# A nanobody at the surface of ClpS

The target was ClpS from Roseobacteraceae, an adapter protein that delivers substrates to the ATP-dependent Clp protease. The site lay where a loop with exposed backbone met a largely hydrophobic helical surface.

The target sequence was: MMMADGPKDGDDTELLTKTRPKTKRPPLYKVMLLNDDFTPMEFVVLVLERFFGLNHAQAFEIMLTVHKKGLAVVGVFSHEIAETKVAQVMDFARRHQHPLQCTMEKEE

The starting nanobody was: QLQLVESGGGLVQAGGSMRLSCAASGSISGSLMGWHRQAPGKQRELVAAIFDGGTEYDDSVKGRFTISRDNTKNTVYLQMNSLKVEDTAVYYCARTLRLSPSWQYWGQGTQVTVSS

Computed backbone of the complex, before any changes:
Amino acid sequence: MMMADGPKDGDDTELLTKTRPKTKRPPLYKVMLLNDDFTPMEFVVLVLERFFGLNHAQAFEIMLTVHKKGLAVVGVFSHEIAETKVAQVMDFARRHQHPLQCTMEKEE
Amino acid sequence: QLQLVESGGGLVQAGGSMRLSCAASGSISGSLMGWHRQAPGKQRELVAAIFDGGTEYDDSVKGRFTISRDNTKNTVYLQMNSLKVEDTAVYYCARTLRLSPSWQYWGQGTQVTVSS
């Protein structure tokens, strides 16, 4: 017996209709910082280094993008990680009495 | 309260070099400092910026211009090499401390004229 299951069975027609659906990957989310008129630039650099693990040069480049363009993507994460990053940044900013806004948006 | 005073502009032949200085009346630590320029009939544009060890440049000046600073003199410099006629403009030093899209402090500007 068994050897196996797997005789070449009649569901081959359904297997042959293997237009596989596009690979379903879990959706990813951009985490973004937005500009405002009150948050110090040094604080933004600190946030980027502390919560996103960026080095100083990377943090400066993103901070400058927020300054010049109004917002910047800081990173792309799973839904749960993105939510955690947003909450950490928002909590940290509010405890330091800064209005810095951090948000997330589904990528595609 | 903070004042920014540019110096070092003037007339230079194409291919030449010039160094601009921006003296601040107080500490520039923790500030984004920038050089902007405005050519006749054009909008003011950011040329170079410096913040705490990091620099950024407009593509049109990369490799030719270098921004630097001396925190002990509260001064920012723009070294301009291989100058071109299209670099002719009034150059402004600017400063901001905040995440705002605008710059908080501006110098009065210094004219740079590149002749062929």

Every structure here was modelled, and every effect on binding came from calculation rather than experiment. Residues are numbered sequentially along each chain, not by an antibody scheme.

## CDR3 and CDR1 at the hydrophobic surface

Should the binder carry Leu99Thr, the prediction ran, recognition of the target would deteriorate sharply. This CDR3 leucine had nestled among target Asn35, Thr39, Val44 and Val66, its backbone hydrogen-bonded to that of Thr39. With threonine, no reliable complex emerged. A shorter, more polar side chain probably filled that space poorly, and the leucine stayed.

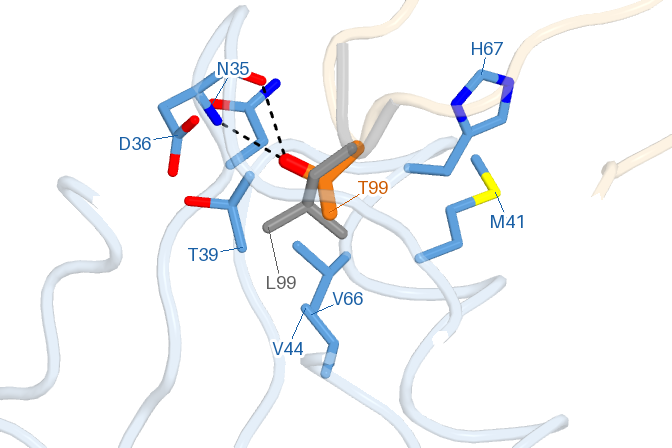
Leu99Thr is shown near target Asn35, Thr39, Val44 and Val66, with the old side chain gray, the new one orange and target residues blue. Throughout, dashed lines are the polar contacts of just the one model drawn; the discussion ignores those that don't recur across predictions.

If Leu32Trp was made in CDR1, predicted binding was far poorer than for the start. The leucine had rested against target Met41, Phe60, Leu64 and His67, whereas the variant could not be placed with confidence. Tryptophan is also hydrophobic, so the likelier trouble was the bulk of its rings.

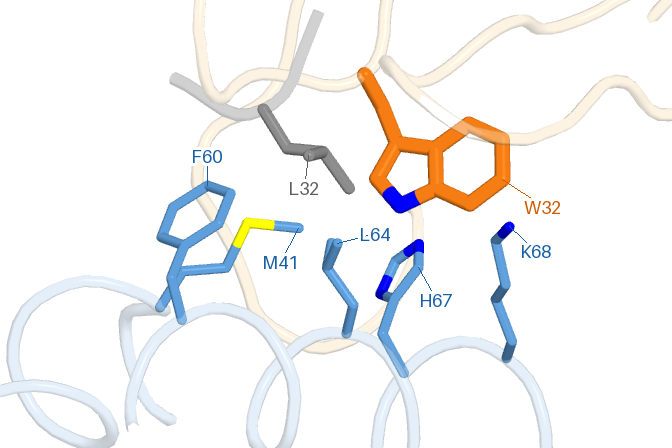
Leu32Trp is shown with target Met41, Phe60, Leu64 and His67.

## CDR2 on the helices, CDR3 along the loop

Scoring of Gly54Ser placed it above the starting design. The CDR2 glycine had only grazed target Phe60, while serine packed against it, suggesting that a small side chain supplied useful extra contact. This variant became the best design so far.

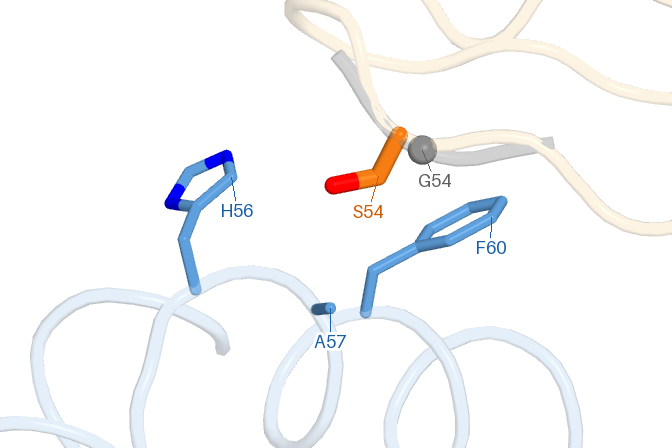
Gly54Ser is shown beside target His56, Ala57 and Phe60.

Given Ser100Thr, the model expected essentially unaltered binding. Both residues made backbone hydrogen bonds to target Asp36 and His67, and both touched and hydrogen-bonded to Asp37. The added methyl group apparently offered nothing, so serine was retained.

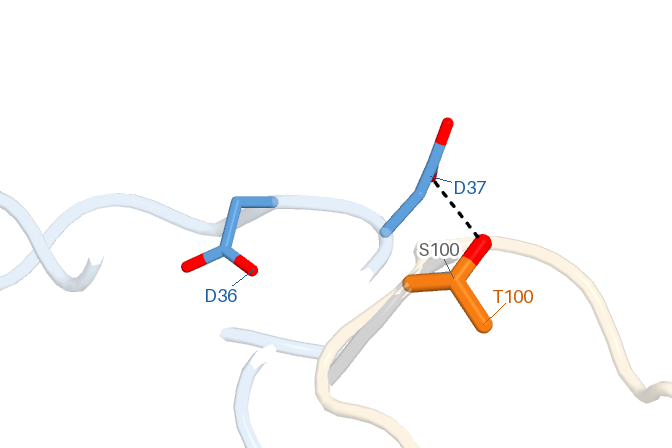
Ser100Thr is shown beside target Asp36 and Asp37.

Once Phe51Ser and Pro101Ala were made together, the binder was predicted to grip far more loosely than the best design so far, with no dependable pose. Binder Phe51 had lain among target Met41, Glu42, Val45, Phe60 and Met63, while Pro101 only brushed the target. Losing the aromatic ring was the more plausible cause, although the pairing left that unproven.

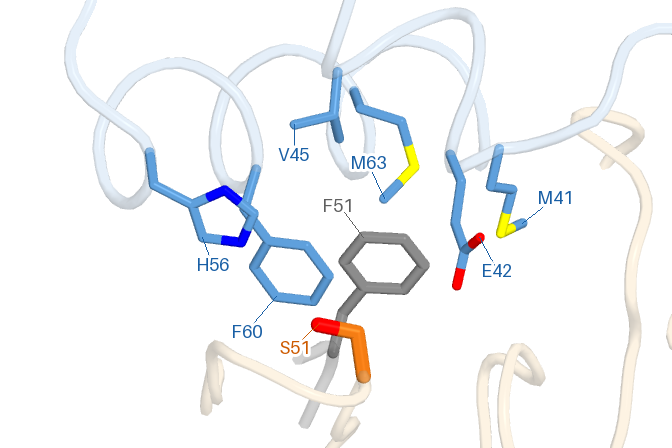
Phe51Ser is shown among target Met41, Glu42, Val45, Phe60 and Met63.

Should Arg98Gly be introduced, recognition was expected to deteriorate greatly. The arginine had leaned on target Phe38 and Pro40 and hydrogen-bonded to the Phe38 backbone. The variant gave no trustworthy complex, perhaps because glycine both removed that packing and made CDR3 more flexible.

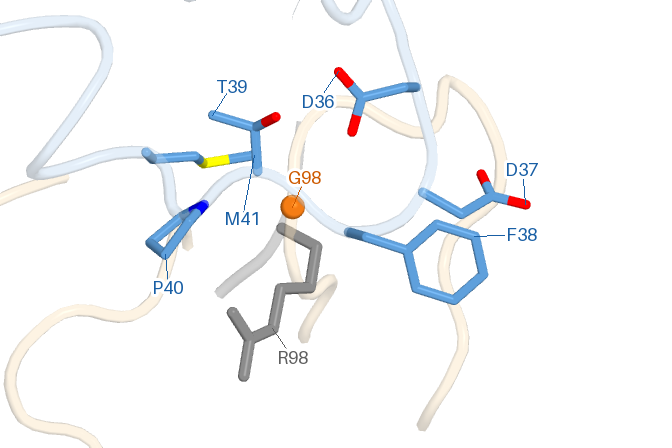
Arg98Gly is shown with target Asp37, Phe38 and Pro40.

If Thr55Asn was made, modelled binding was comparable to that of the best design so far. Either side chain scarcely reached target Phe60, so exchanging these small polar residues presumably mattered little. The substitution was not kept.

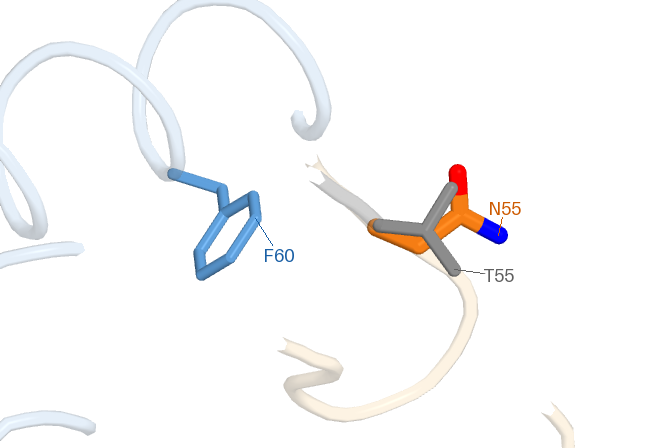
Thr55Asn is shown near target Phe60.

Scoring of Phe51Tyr with Arg98Gly placed the pair far below the best design so far, and its pose was uncertain. Tyrosine added a hydroxyl to a ring that had sat in mostly hydrophobic surroundings. But Arg98Gly had already been very damaging alone, so the tyrosine could not be judged.

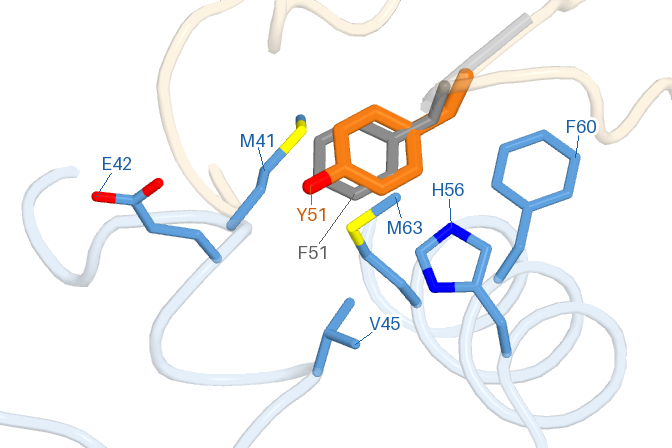
Phe51Tyr is shown among target Met41, Val45, Phe60 and Met63.

Given Leu32Trp and Thr55Phe, the model expected greatly diminished binding and settled on no convincing arrangement. Replacing the leucine beside target Met41 and Leu64 had been enough to do that before. Phenylalanine at the peripheral position 55 brought no rescue, and its own effect remained unknown.

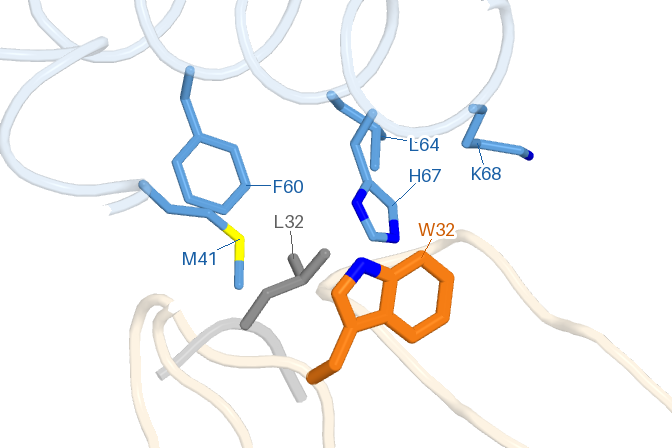
Leu32Trp is shown against target Met41, Phe60, Leu64 and His67.

Once Asp52Tyr and Ser100Tyr were made, the predicted grip was much looser than that of the best design so far. Binder Asp52 had touched target His56, and Ser100 had lain along target Asp36 and Asp37. Either large ring might have crowded its neighbors, but without a credible pose the contacts could not say which.

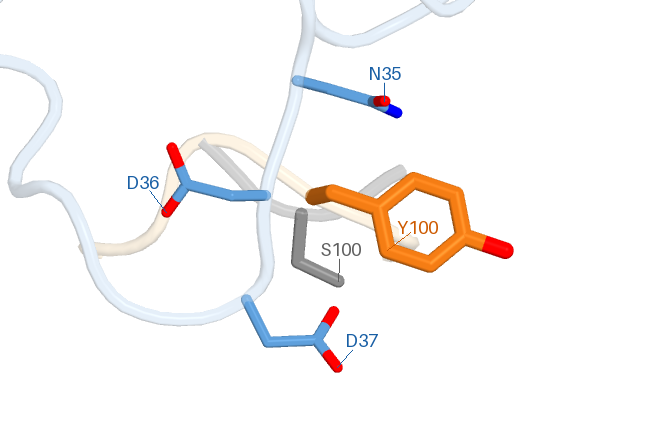
Ser100Tyr is shown beside target Asn35, Asp36 and Asp37.

## The pocket around binder residue 99

Should Leu99Phe be made, the calculation indicated, recognition would deteriorate severely. The ring kept the leucine's neighbors, also reached target Met63 and Leu100, and came with an added backbone hydrogen bond to Asp36. Yet binder Arg98 lost its bond to target Phe38 and its contact with Pro40, and binder Ser100 no longer packed against Asp37. Accommodating the ring seemed to disturb the rest of CDR3.

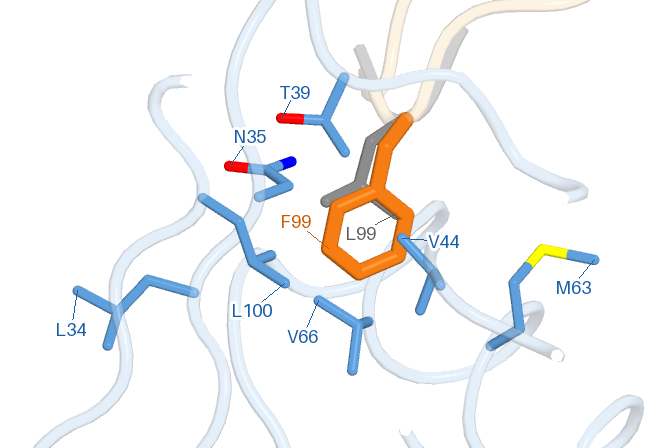
Leu99Phe is shown among target Asn35, Val44, Met63, Val66 and Leu100.

If Leu99Gln was made instead, computed binding was poorer than for the best design so far, though less drastically. Glutamine preserved the backbone bond to target Thr39 and the contacts with Asn35, Val44 and Val66, but burying its polar amide probably carried a cost. Taken together, threonine, phenylalanine and glutamine suggested a pocket suited to both the size and the hydrophobicity of leucine.

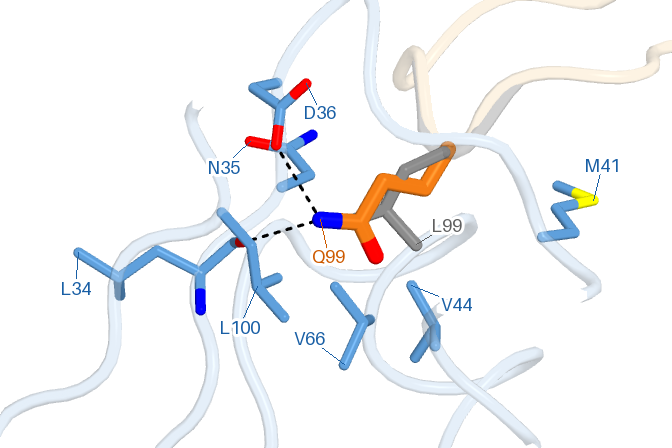
Leu99Gln is shown among target Asn35, Met41, Val44 and Val66.

## The helical face and the acidic loop

Scoring of Leu32Asp with Ser54Tyr put the variant far below the best design so far, without a reliable pose. Aspartate brought a charge to where leucine had met target Met41, Phe60 and Leu64, a likely penalty. Tyrosine might also have been too large beside Phe60, and the effects could not be separated.

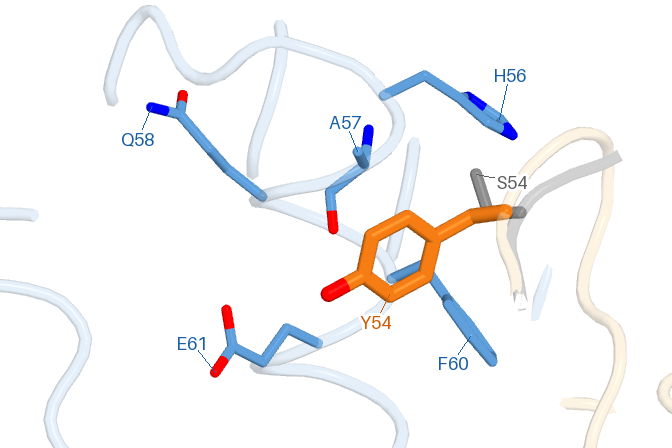
Ser54Tyr, laid onto the earlier design's pose, is shown near target His56, Ala57 and Phe60.

Given Ser100Gly, the model expected improved binding. Glycine gave up the serine's contacts with target Asp37 but kept the backbone bonds to Asp36 and His67, and binder Leu99 gained its own backbone bond to His67. Glycine's conformational freedom may have let CDR3 settle more favorably. This variant, still carrying Ser54, became the best design so far.

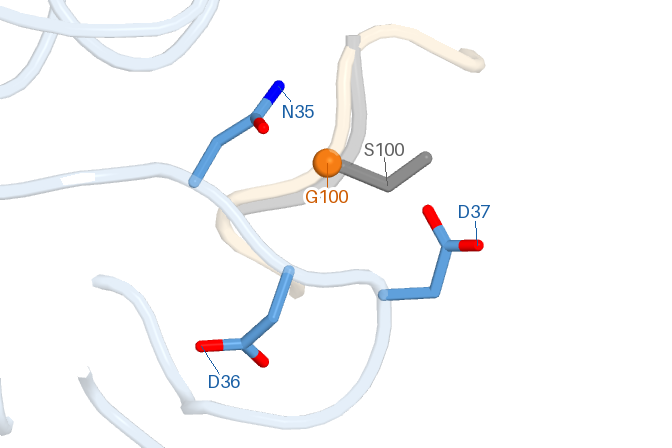
Ser100Gly is shown beside target Asn35, Asp36 and Asp37.

Once Ser54Asp and Arg98Leu were added, the binder was predicted to grip more tightly still. Asp54 touched target Ala57 as well as Phe60. Leu98 lost the arginine's hydrogen bond and Pro40 contact, but lay against target Asp37 and Phe38. Set beside Arg98Gly, this suggested that position 98 needed a side chain for packing more than a positive charge. Neither substitution could be credited alone, and both were carried forward.

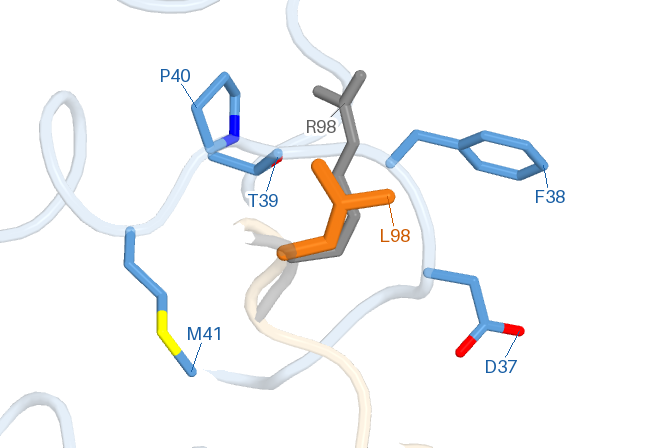
Arg98Leu is shown with target Asp37, Phe38 and Pro40.

Should Thr96Glu and Gly100Tyr follow, recognition was forecast to deteriorate steeply. Glu96 kept the threonine's contact with target Met41 and reached His67, while Tyr100 packed against Asp36 and Asp37. However, target His67 lost its hydrogen bonds to binder Trp103 and the backbone of residue 100. Those losses may have outweighed the new packing, including binder Pro101 against His67, and the relief of a like-charge approach between binder Asp52 and target Glu42. Neither substitution was kept.

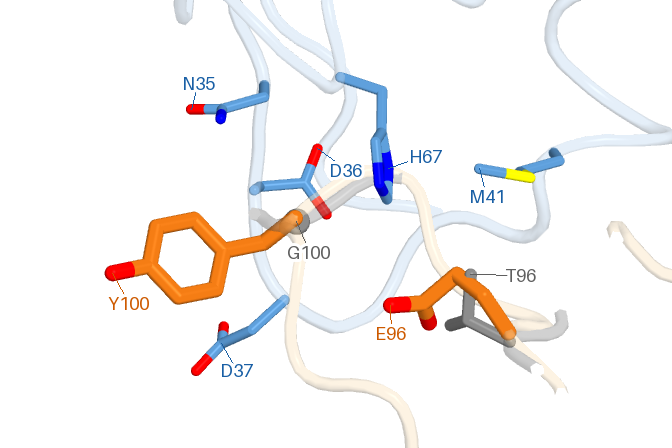
Gly100Tyr and Thr96Glu are shown with target Asp36, Asp37, Met41 and His67.

## The whole interface

The best design overall differed from the start by Gly54Asp, Arg98Leu and Ser100Gly. Its predicted binding was far better than that of the start, and its interface was modelled with confidence.

Its sequence was: QLQLVESGGGLVQAGGSMRLSCAASGSISGSLMGWHRQAPGKQRELVAAIFDGDTEYDDSVKGRFTISRDNTKNTVYLQMNSLKVEDTAVYYCARTLLLGPSWQYWGQGTQVTVSS

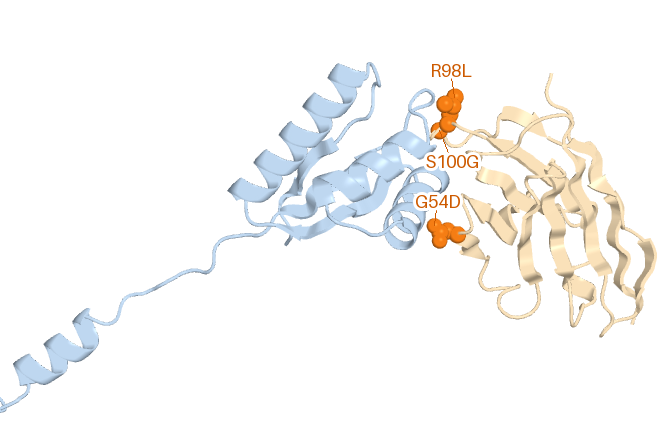
The whole complex is shown with the target pale blue, the binder pale orange and the side chains that differ from the start as orange spheres.

So what did ClpS want from a binder? The predictions favored well-fitted hydrophobic side chains: Leu99 in the pocket by target Val44 and Val66, and Leu32 and probably Phe51 against target Met41 and Phe60. They favored a CDR3 whose backbone at residues 97, 99 and 100 paired with target Met41, Thr39 and Asp36, with glycine at 100 and Trp103 bonded to target His67. Around that core, they preferred a small side chain at binder position 54 and one at 98 able to cover target Phe38.

They disfavored a smaller, polar or aromatic replacement for Leu99, tryptophan at 32 and glycine at 98. Aspartate at 32, serine at 51 and tyrosine at 100 also looked worth avoiding, although that evidence came only from paired substitutions.